A binder for this site on a bacterial N-acetyltransferase domain-containing protein has to match mixed chemistry. Strands and their adjoining loops place aliphatic and aromatic side chains beside acidic, basic and amide groups, and any polar atom covered by a binder needs a partner to replace the water it loses.

Target sequence: MEHAIAHQTDKSRYVLTVDGTEAGACYYVDAGDTREFNHTVIKDAFRGQGLSAPLIKAALDDARGVGKQVIASCSAVAHFIEKNPEYRDLLRPEGI

Starting nanobody (VHH): EVQLVESGGGLVQAGGSLRLSCVASGITSGMIGMAWYRQPPGNERDWVATIGGRVTDYADSVKGRFTVSRDNAKNTLYLQMNSLEPEDTATYYCWDQIDDIWGQGTLVTVSS

A model of the two together, with the target as the first chain:
């Protein structure tokens, strides 16, 4: 099983594919230097395989690489950061 | 079936105001990623404003004059347009990011 993650800037999302088939996406809305992750979906056929973790990891790594602060409005991204505290430094400080 | 319907367009004199509405039906994910675009006559569709769960952003040409907002109880997206200029003349469209669908558009004409 081979998966890949592509950033579709025109749709403000990261797309996960498994063997060339779209398996899920992580959506965001940008405002200045802030990237708000607002929705994450894994398609039913691909659930239960731990695929949200590599998708979210790729999205957060990209946000760090381009200098974005993160708002984790999506519960999947918030949960991922809770389990992977090295990503907490991306979170936008309260009151900004 | 997700459907977006814009309304509130019309003819207005420069310096005037309009409020556009975009009513969403069939949305199950909520209105957590929505945007306004506009297409001036004979031109490409241009981004105007975006609203997420917590953030809003605007094209430089409309900052300070336009405000995007949302009423989740009514599944309605708004664009308040103040200090309108003839250059704001366009068909205005709403876009739902999650479902990747567009409304039919509402025409705004600003006369000098």
């Amino acid at each position: 099983m081979e998966h890949a993650i592509a950033h579709q800037t025109d749709k403000s999302r990261y797309v996960l594919t498994v063997d060339g088939t779209e398996a899920g996406a992580c959506y965001y809305v940008d405002a200045g230097d802030t990237r708000e992750f607002n929705h994450t979906v894994i398609k039913d056929a691909f659930r239960g395989q731990g695929l949200s973790a590599p998708l979210i990891k790729a999205a957060l790594d990209d946000a760090r690489g381009v200098g974005k602060q993160v708002i984790a409005s999506c519960s999947a991204v918030a949960h991922f950061i809770e389990k992977n505290p090295e990503y907490r430094d991306l979170l936008r400080p309260e009151g900004i | 079936e997700v459907q977006l319907v814009e309304s509130g367009g019309g003819l207005v004199q420069a310096g005037g105001s309009l409020r556009l509405s975009c009513v969403a039906s069939g949305i199950t994910s909520g209105m957590i990623g929505m945007a306004w675009y506009r297409q001036p006559p004979g031109n490409e569709r241009d981004w105007v404003a975006t609203i997420g769960g917590r953030v809003t952003d605007y094209a430089d040409s409309v900052k300070g004059r336009f405000t995007v907002s949302r009423d989740n109880a009514k599944n309605t997206l708004y664009l308040q347009m103040n200090s309108l200029e003839p250059e704001d003349t366009a068909t205005y469209y709403c876009w739902d990011q999650i479902d990747d669908i567009w409304g039919q558009g509402t025409l705004v004409t600003v006369s000098s």

Residues are numbered sequentially along each chain, not by an antibody scheme. All structures and effects on binding described here are computed predictions, with no laboratory measurement behind them. Each candidate is made from and compared with the reference, the best design so far, and its mutation is carried forward only if it improves on that reference.

## Candidate 1: G52K

Binder G52, in CDR2, lies in faint contact with target V29 and E36. When G52K is introduced into the starting design, predicted binding is greatly weakened. The complex has no reliable modelled arrangement, possibly because there is no room for a long side chain so near the target's strands.

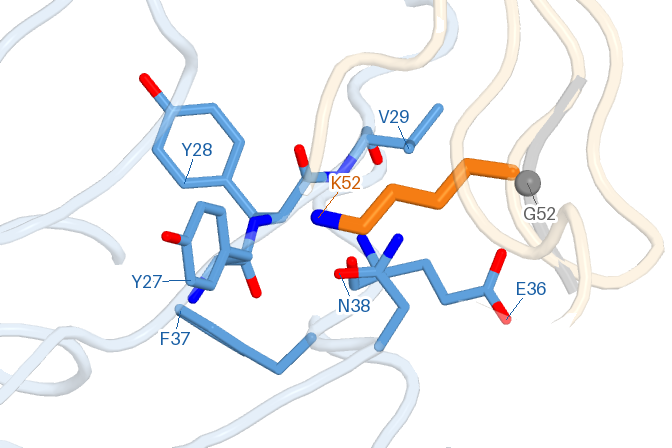
G52K laid onto the earlier design's pose, with the old residue in gray, the new in orange and target residues, including V29 and E36, in blue. The close-ups each come from a single predicted structure, whose polar contacts are dashed; the description keeps to bonds found in a majority of the models.

## Candidate 2: I98F

In CDR3, I98 rests against target Y27 and H39. In the I98F variant, the modelled association is far weaker than in the reference. No dependable docking emerges, which suggests that phenylalanine is too bulky to sit beside these rings.

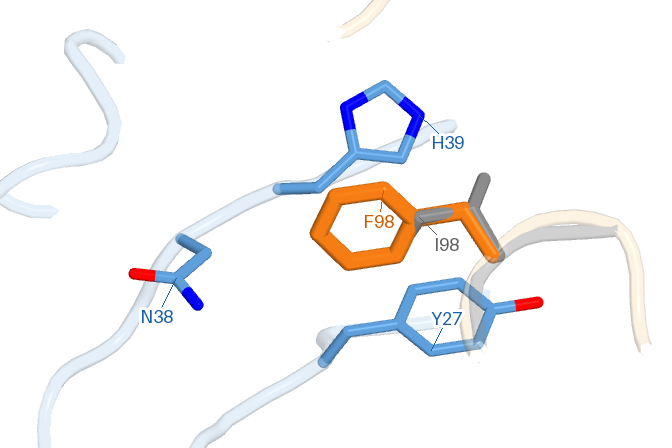
I98F with target Y27, N38 and H39.

## Candidate 3: D100T

D100 of CDR3 forms a salt bridge with K11, in a target loop. D100T is predicted to leave the nanobody less able to bind. Threonine makes no lasting contact, and binder Q97 loses its hydrogen bond to the K11 backbone. The charge pair probably helps hold CDR3 against this loop.

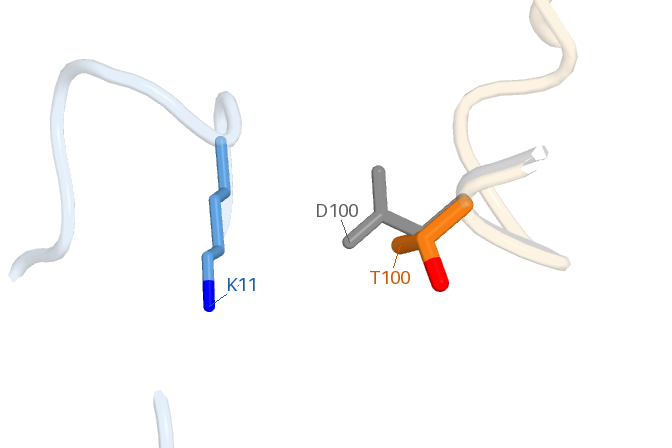
D100T with target K11.

## Candidate 4: V55E

V55 in CDR2 lies against target V29, A31 and E36, with a backbone hydrogen bond to E36. When V55E is introduced, computed binding falls sharply. The binder can no longer be placed with confidence. A carboxylate is probably a poor match for nonpolar neighbours and may be repelled by E36.

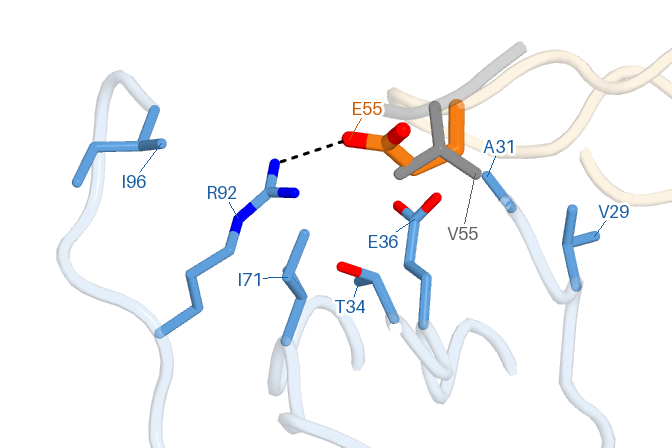
V55E with target residues including V29, A31 and E36.

## Candidate 5: T56P

Binder T56, also in CDR2, only grazes target A31. In the T56P variant, binding is expected to be far weaker than in the reference. The position of the binder becomes uncertain. Proline removes both the hydroxyl and the backbone NH and restricts the chain, so it may distort CDR2.

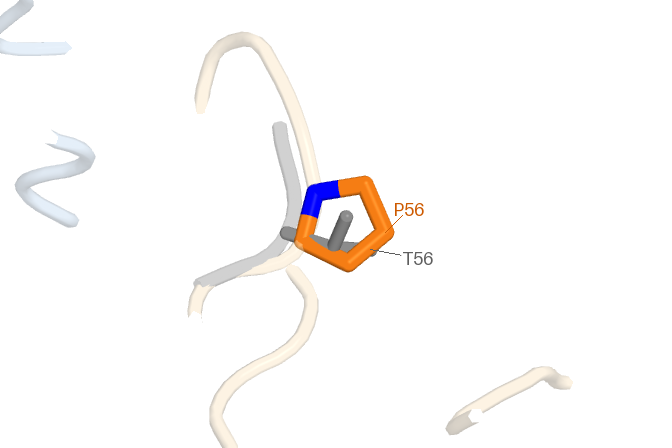
T56P laid onto the earlier design's pose, with no target residue near enough to draw.

## Candidate 6: I98V

This mutation trims one carbon from binder I98, which contacts target Y27 and H39. I98V is predicted to leave the nanobody better able to bind, and it enters the reference. Valine keeps both contacts, although binder I32 and Q97 lose their hydrogen bonds to target N38. A smaller side chain may fit more easily, but the contacts alone do not explain the gain.

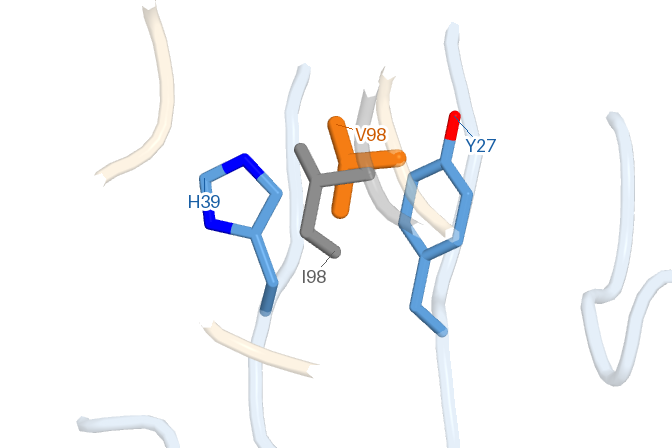
I98V with target Y27 and H39.

## Candidate 7: V98L

The binder's new V98 sits against target Y27 and H39. When V98L is introduced into the reference, predicted binding is weakened. Leucine touches the same residues, so the difference probably lies in shape. Together with the phenylalanine and isoleucine results, this suggests a preference for a compact, beta-branched side chain.

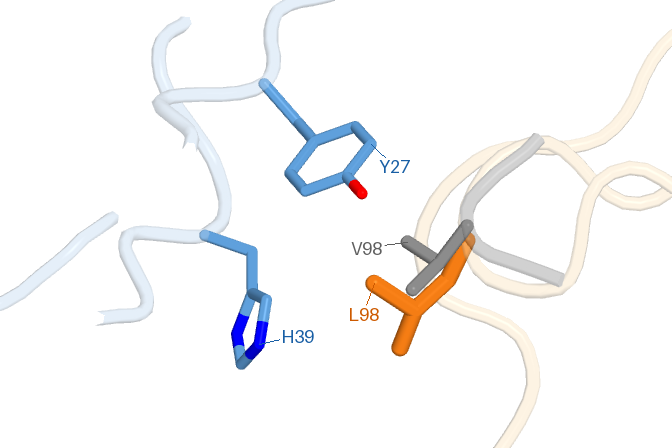
V98L with target Y27 and H39.

## Candidate 8: T56A

Here alanine replaces binder T56, which has only marginal contact with target A31. In the T56A variant, the computed interaction is much weaker than in the reference. Alanine still brushes A31, but binder V55 loses its packing against target E36. Since proline also fares badly, threonine may support the shape of CDR2.

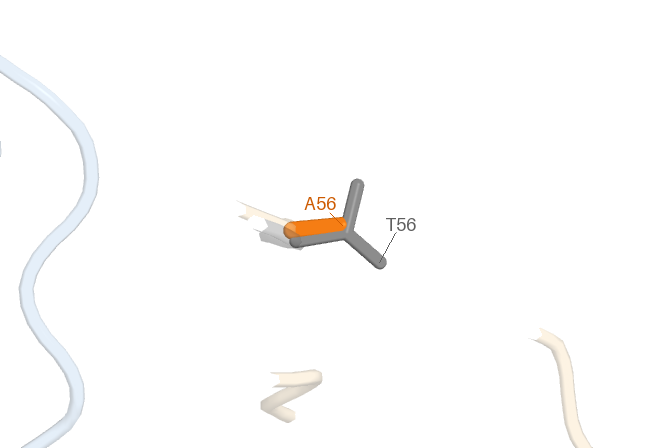
T56A, with no target residue near enough to draw.

## Candidate 9: R54G

R54 of CDR2 leans on target E36 and I71 and makes a backbone hydrogen bond to E36. R54G is expected to leave the nanobody far less able to bind. No trustworthy binding geometry remains. Glycine removes the side-chain packing and a positive charge near E36, and it may also loosen the loop.

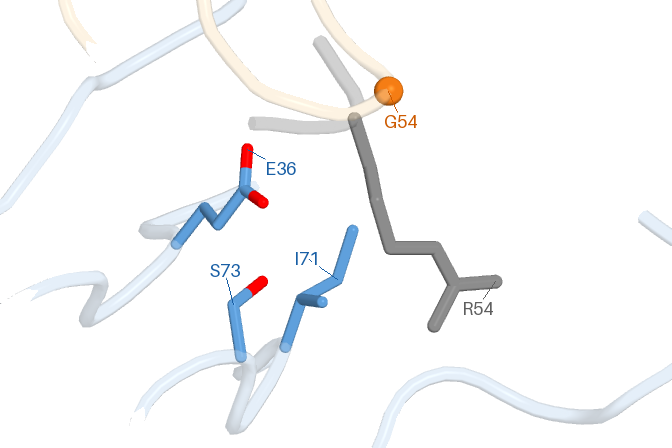
R54G with target E36, I71 and S73.

## Candidate 10: I51T

Binder I51, in CDR2, scarcely reaches target V29. When I51T is introduced, modelled binding is greatly weakened. Threonine keeps that faint contact, while binder W95 loses its packing on target K11. The effect looks indirect: isoleucine may provide hydrophobic support within the nanobody.

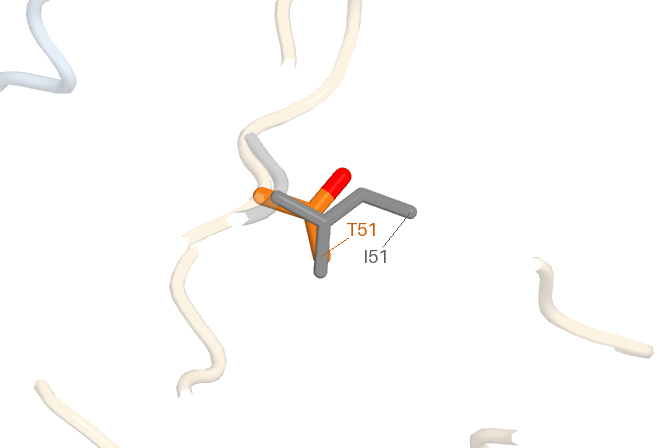
I51T, with no target residue near enough to draw.

## Candidate 11: I32P

In CDR1, I32 packs against target N38 and H39. In the I32P variant, predicted binding is stronger than in the reference, so the mutation is kept alongside I98V. Proline retains both contacts and restores the backbone hydrogen bond to N38. Having no NH to donate, it presumably bonds through its carbonyl, with the ring steadying the backbone.

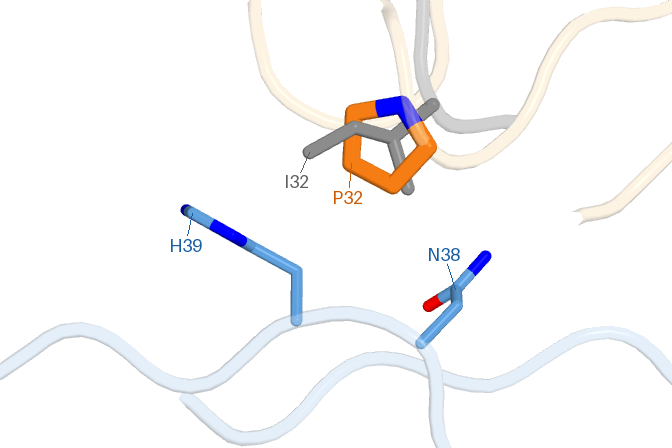
I32P with target N38 and H39.

## Candidate 12: Q97V

In the current reference, Q97 of CDR3 hydrogen-bonds to target N38 and to the target backbone at K11, S12 and Y28, and it rests on Y27. Q97V is predicted to leave the nanobody less able to bind. Valine only skims this region, probably because it lacks glutamine's reach and amide. Binder P32 and V55 lose packing on target H39 and V29 respectively, and a new hydrogen bond from binder D57 to the target's G32 backbone does not compensate.

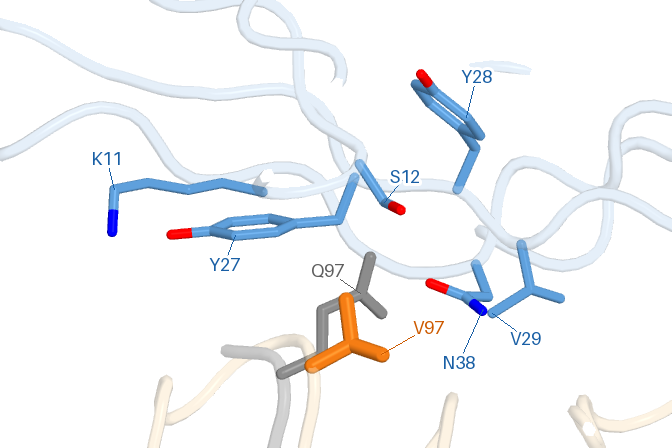
Q97V with target K11, S12, Y27, Y28, V29 and N38.

## Candidate 13: T50W

T50, at the start of CDR2, sits against target V29. When T50W is introduced into the reference, computed binding drops steeply. The nanobody has no well-defined placement, and the likely cause is an indole too large for the space that threonine fills.

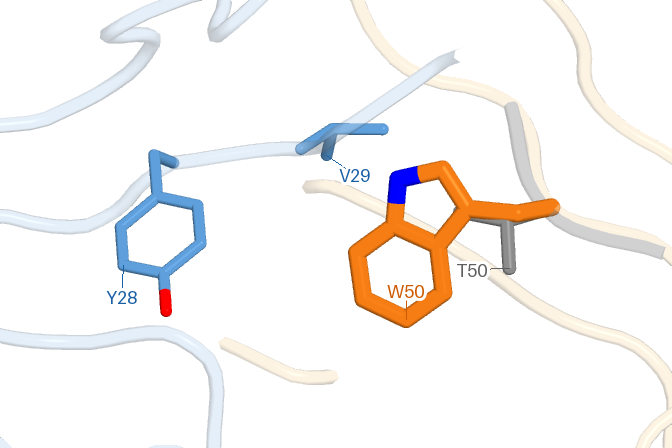
T50W laid onto the earlier design's pose, with target Y28 and V29.

## Candidate 14: G52K

With P32 and V98 now in the binder, its G52 still only grazes target V29 and E36. In this G52K variant, the modelled association is far weaker than in the reference. Again no reliable complex forms, so the apparent lack of room persists despite the changes in the other loops.

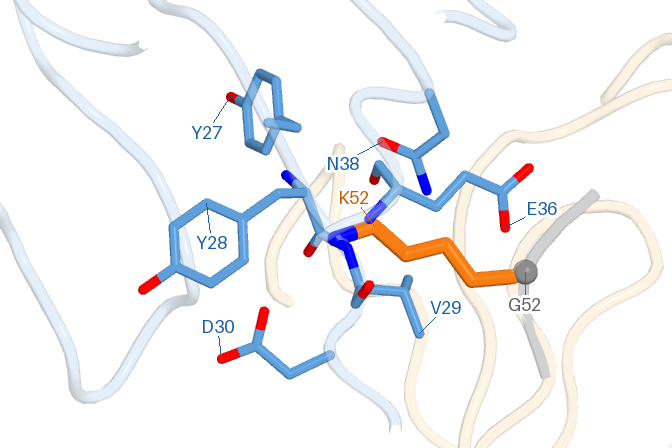
G52K laid onto the earlier design's pose, with target residues including V29, D30 and E36.

## Candidate 15: S29E

Binder S29, in CDR1, makes glancing contact with target H39. S29E is expected to leave the nanobody about as able to bind as before, and it is not kept. Glutamate finds no steady partner on the target and probably faces solvent.

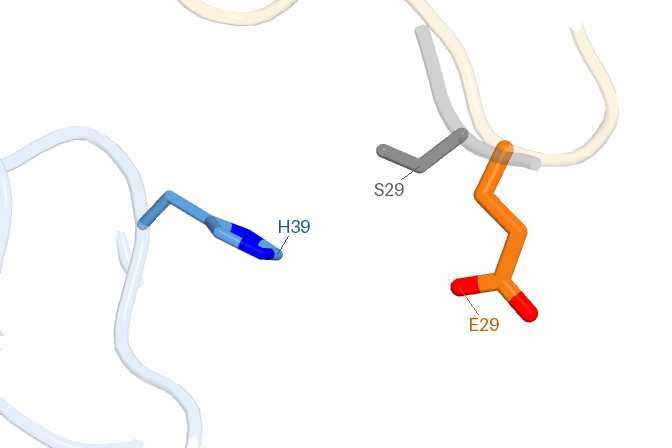
S29E with target H39.

## Candidate 16: G53I

G53 of CDR2 contributes a backbone hydrogen bond to target E36. When G53I is introduced, predicted binding is improved, and the mutation joins I32P and I98V in the reference. Isoleucine keeps the bond and adds packing on target N38 and S73, while binder D100 gains packing on target K11. The newly covered surface seems to outweigh what is lost at E36, namely the packing of binder R54 and the backbone hydrogen bond of binder V55.

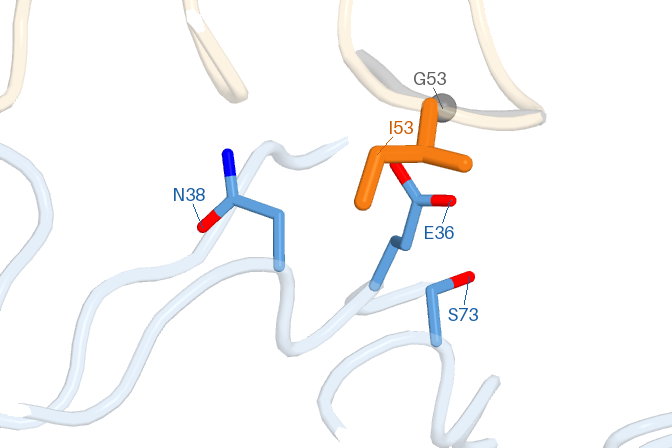
G53I with target E36, N38 and S73.

## Candidate 17: V55I

Binder V55 still covers target V29, A31 and E36. In the V55I variant, computed binding is about as strong as in the reference, so valine stays. Isoleucine keeps these contacts and also reaches target D30. Given the glutamate result, nonpolar character seems to matter more here than an extra carbon.

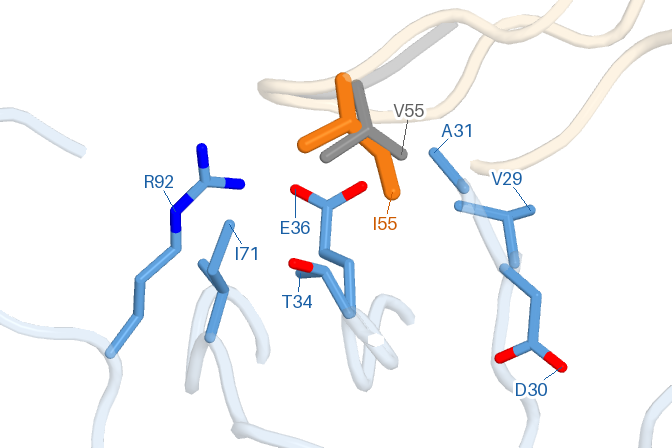
V55I with target residues including V29, D30, A31 and E36.

## Candidate 18: D100Q

Binder D100 now has both packing and a salt bridge with target K11. D100Q is predicted to leave the nanobody much less able to bind. Glutamine keeps only the packing, and K11 also loses its contact with binder W95 and its backbone hydrogen bond with binder Q97. As with threonine, a neutral polar group appears unable to stand in for the charge.

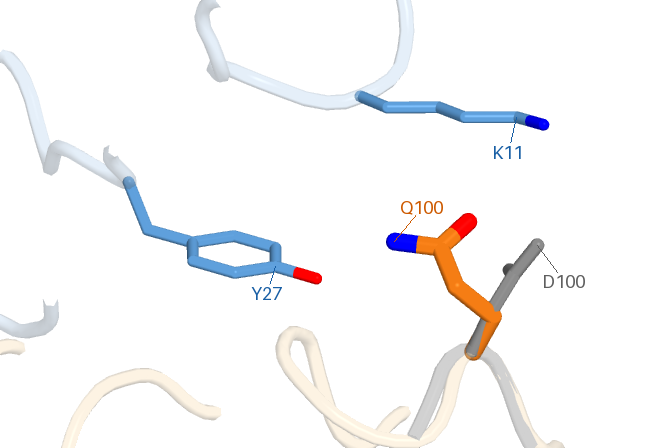
D100Q with target K11 and Y27.

## Candidate 19: G33E

G33 in CDR1 lies just within reach of target V29 and N38. When G33E is introduced into the reference, modelled binding is severely weakened. No convincing arrangement is found, perhaps because glutamate forces bulk and charge into a narrow gap.

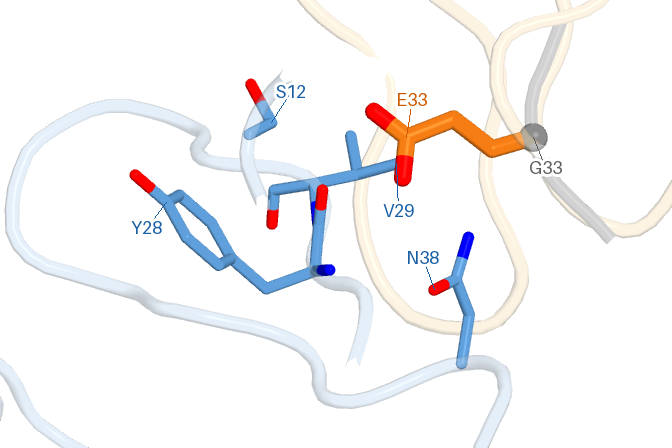
G33E laid onto the earlier design's pose, with target S12, Y28, V29 and N38.

## The resulting design

The best design is candidate 16, which carries I32P, G53I and I98V. It is predicted to bind far better than the starting nanobody, and its interface is modelled with confidence.

Final sequence: EVQLVESGGGLVQAGGSLRLSCVASGITSGMPGMAWYRQPPGNERDWVATIGIRVTDYADSVKGRFTVSRDNAKNTLYLQMNSLEPEDTATYYCWDQVDDIWGQGTLVTVSS

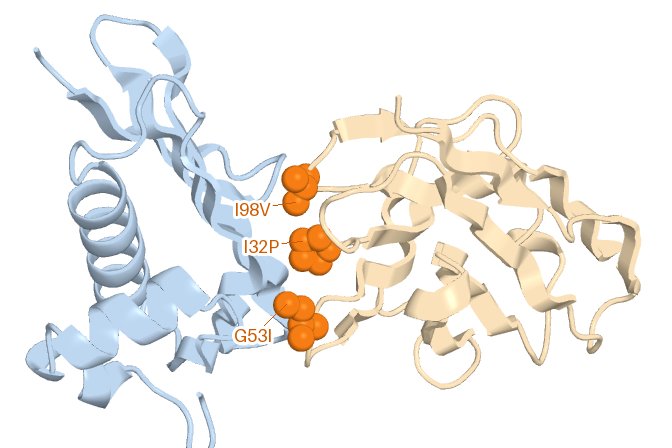
The whole final complex, with the target in pale blue, the binder in pale orange and the side chains that differ from the start as orange spheres.

The predictions favor polar anchors surrounded by closely fitted packing. In CDR3, this means glutamine at 97 to hydrogen-bond with the target's backbone and N38, and a negative charge at 100 to pair with target K11, against which binder W95 also rests. At 98, valine suits target Y27 and H39 best among the residues tried. In CDR1, proline at 32 combines packing with a backbone bond to target N38.

In CDR2, the backbone at 53 and 54 bonds to target E36. Isoleucine at 53 covers target N38 and S73, while arginine at 54 reaches target I71 and the E94 backbone. Threonine at 50 and valine or isoleucine at 55 fit against target V29, and binder D57 rests on target A31.

The predictions also favor keeping binder G33, I51, G52 and T56, although they hardly contact the target. They argue against long charged side chains at 33 and 52, aromatic bulk at 50 and 98, glycine at 54, an acid at 55, and loss of the amide at 97 or the charge at 100.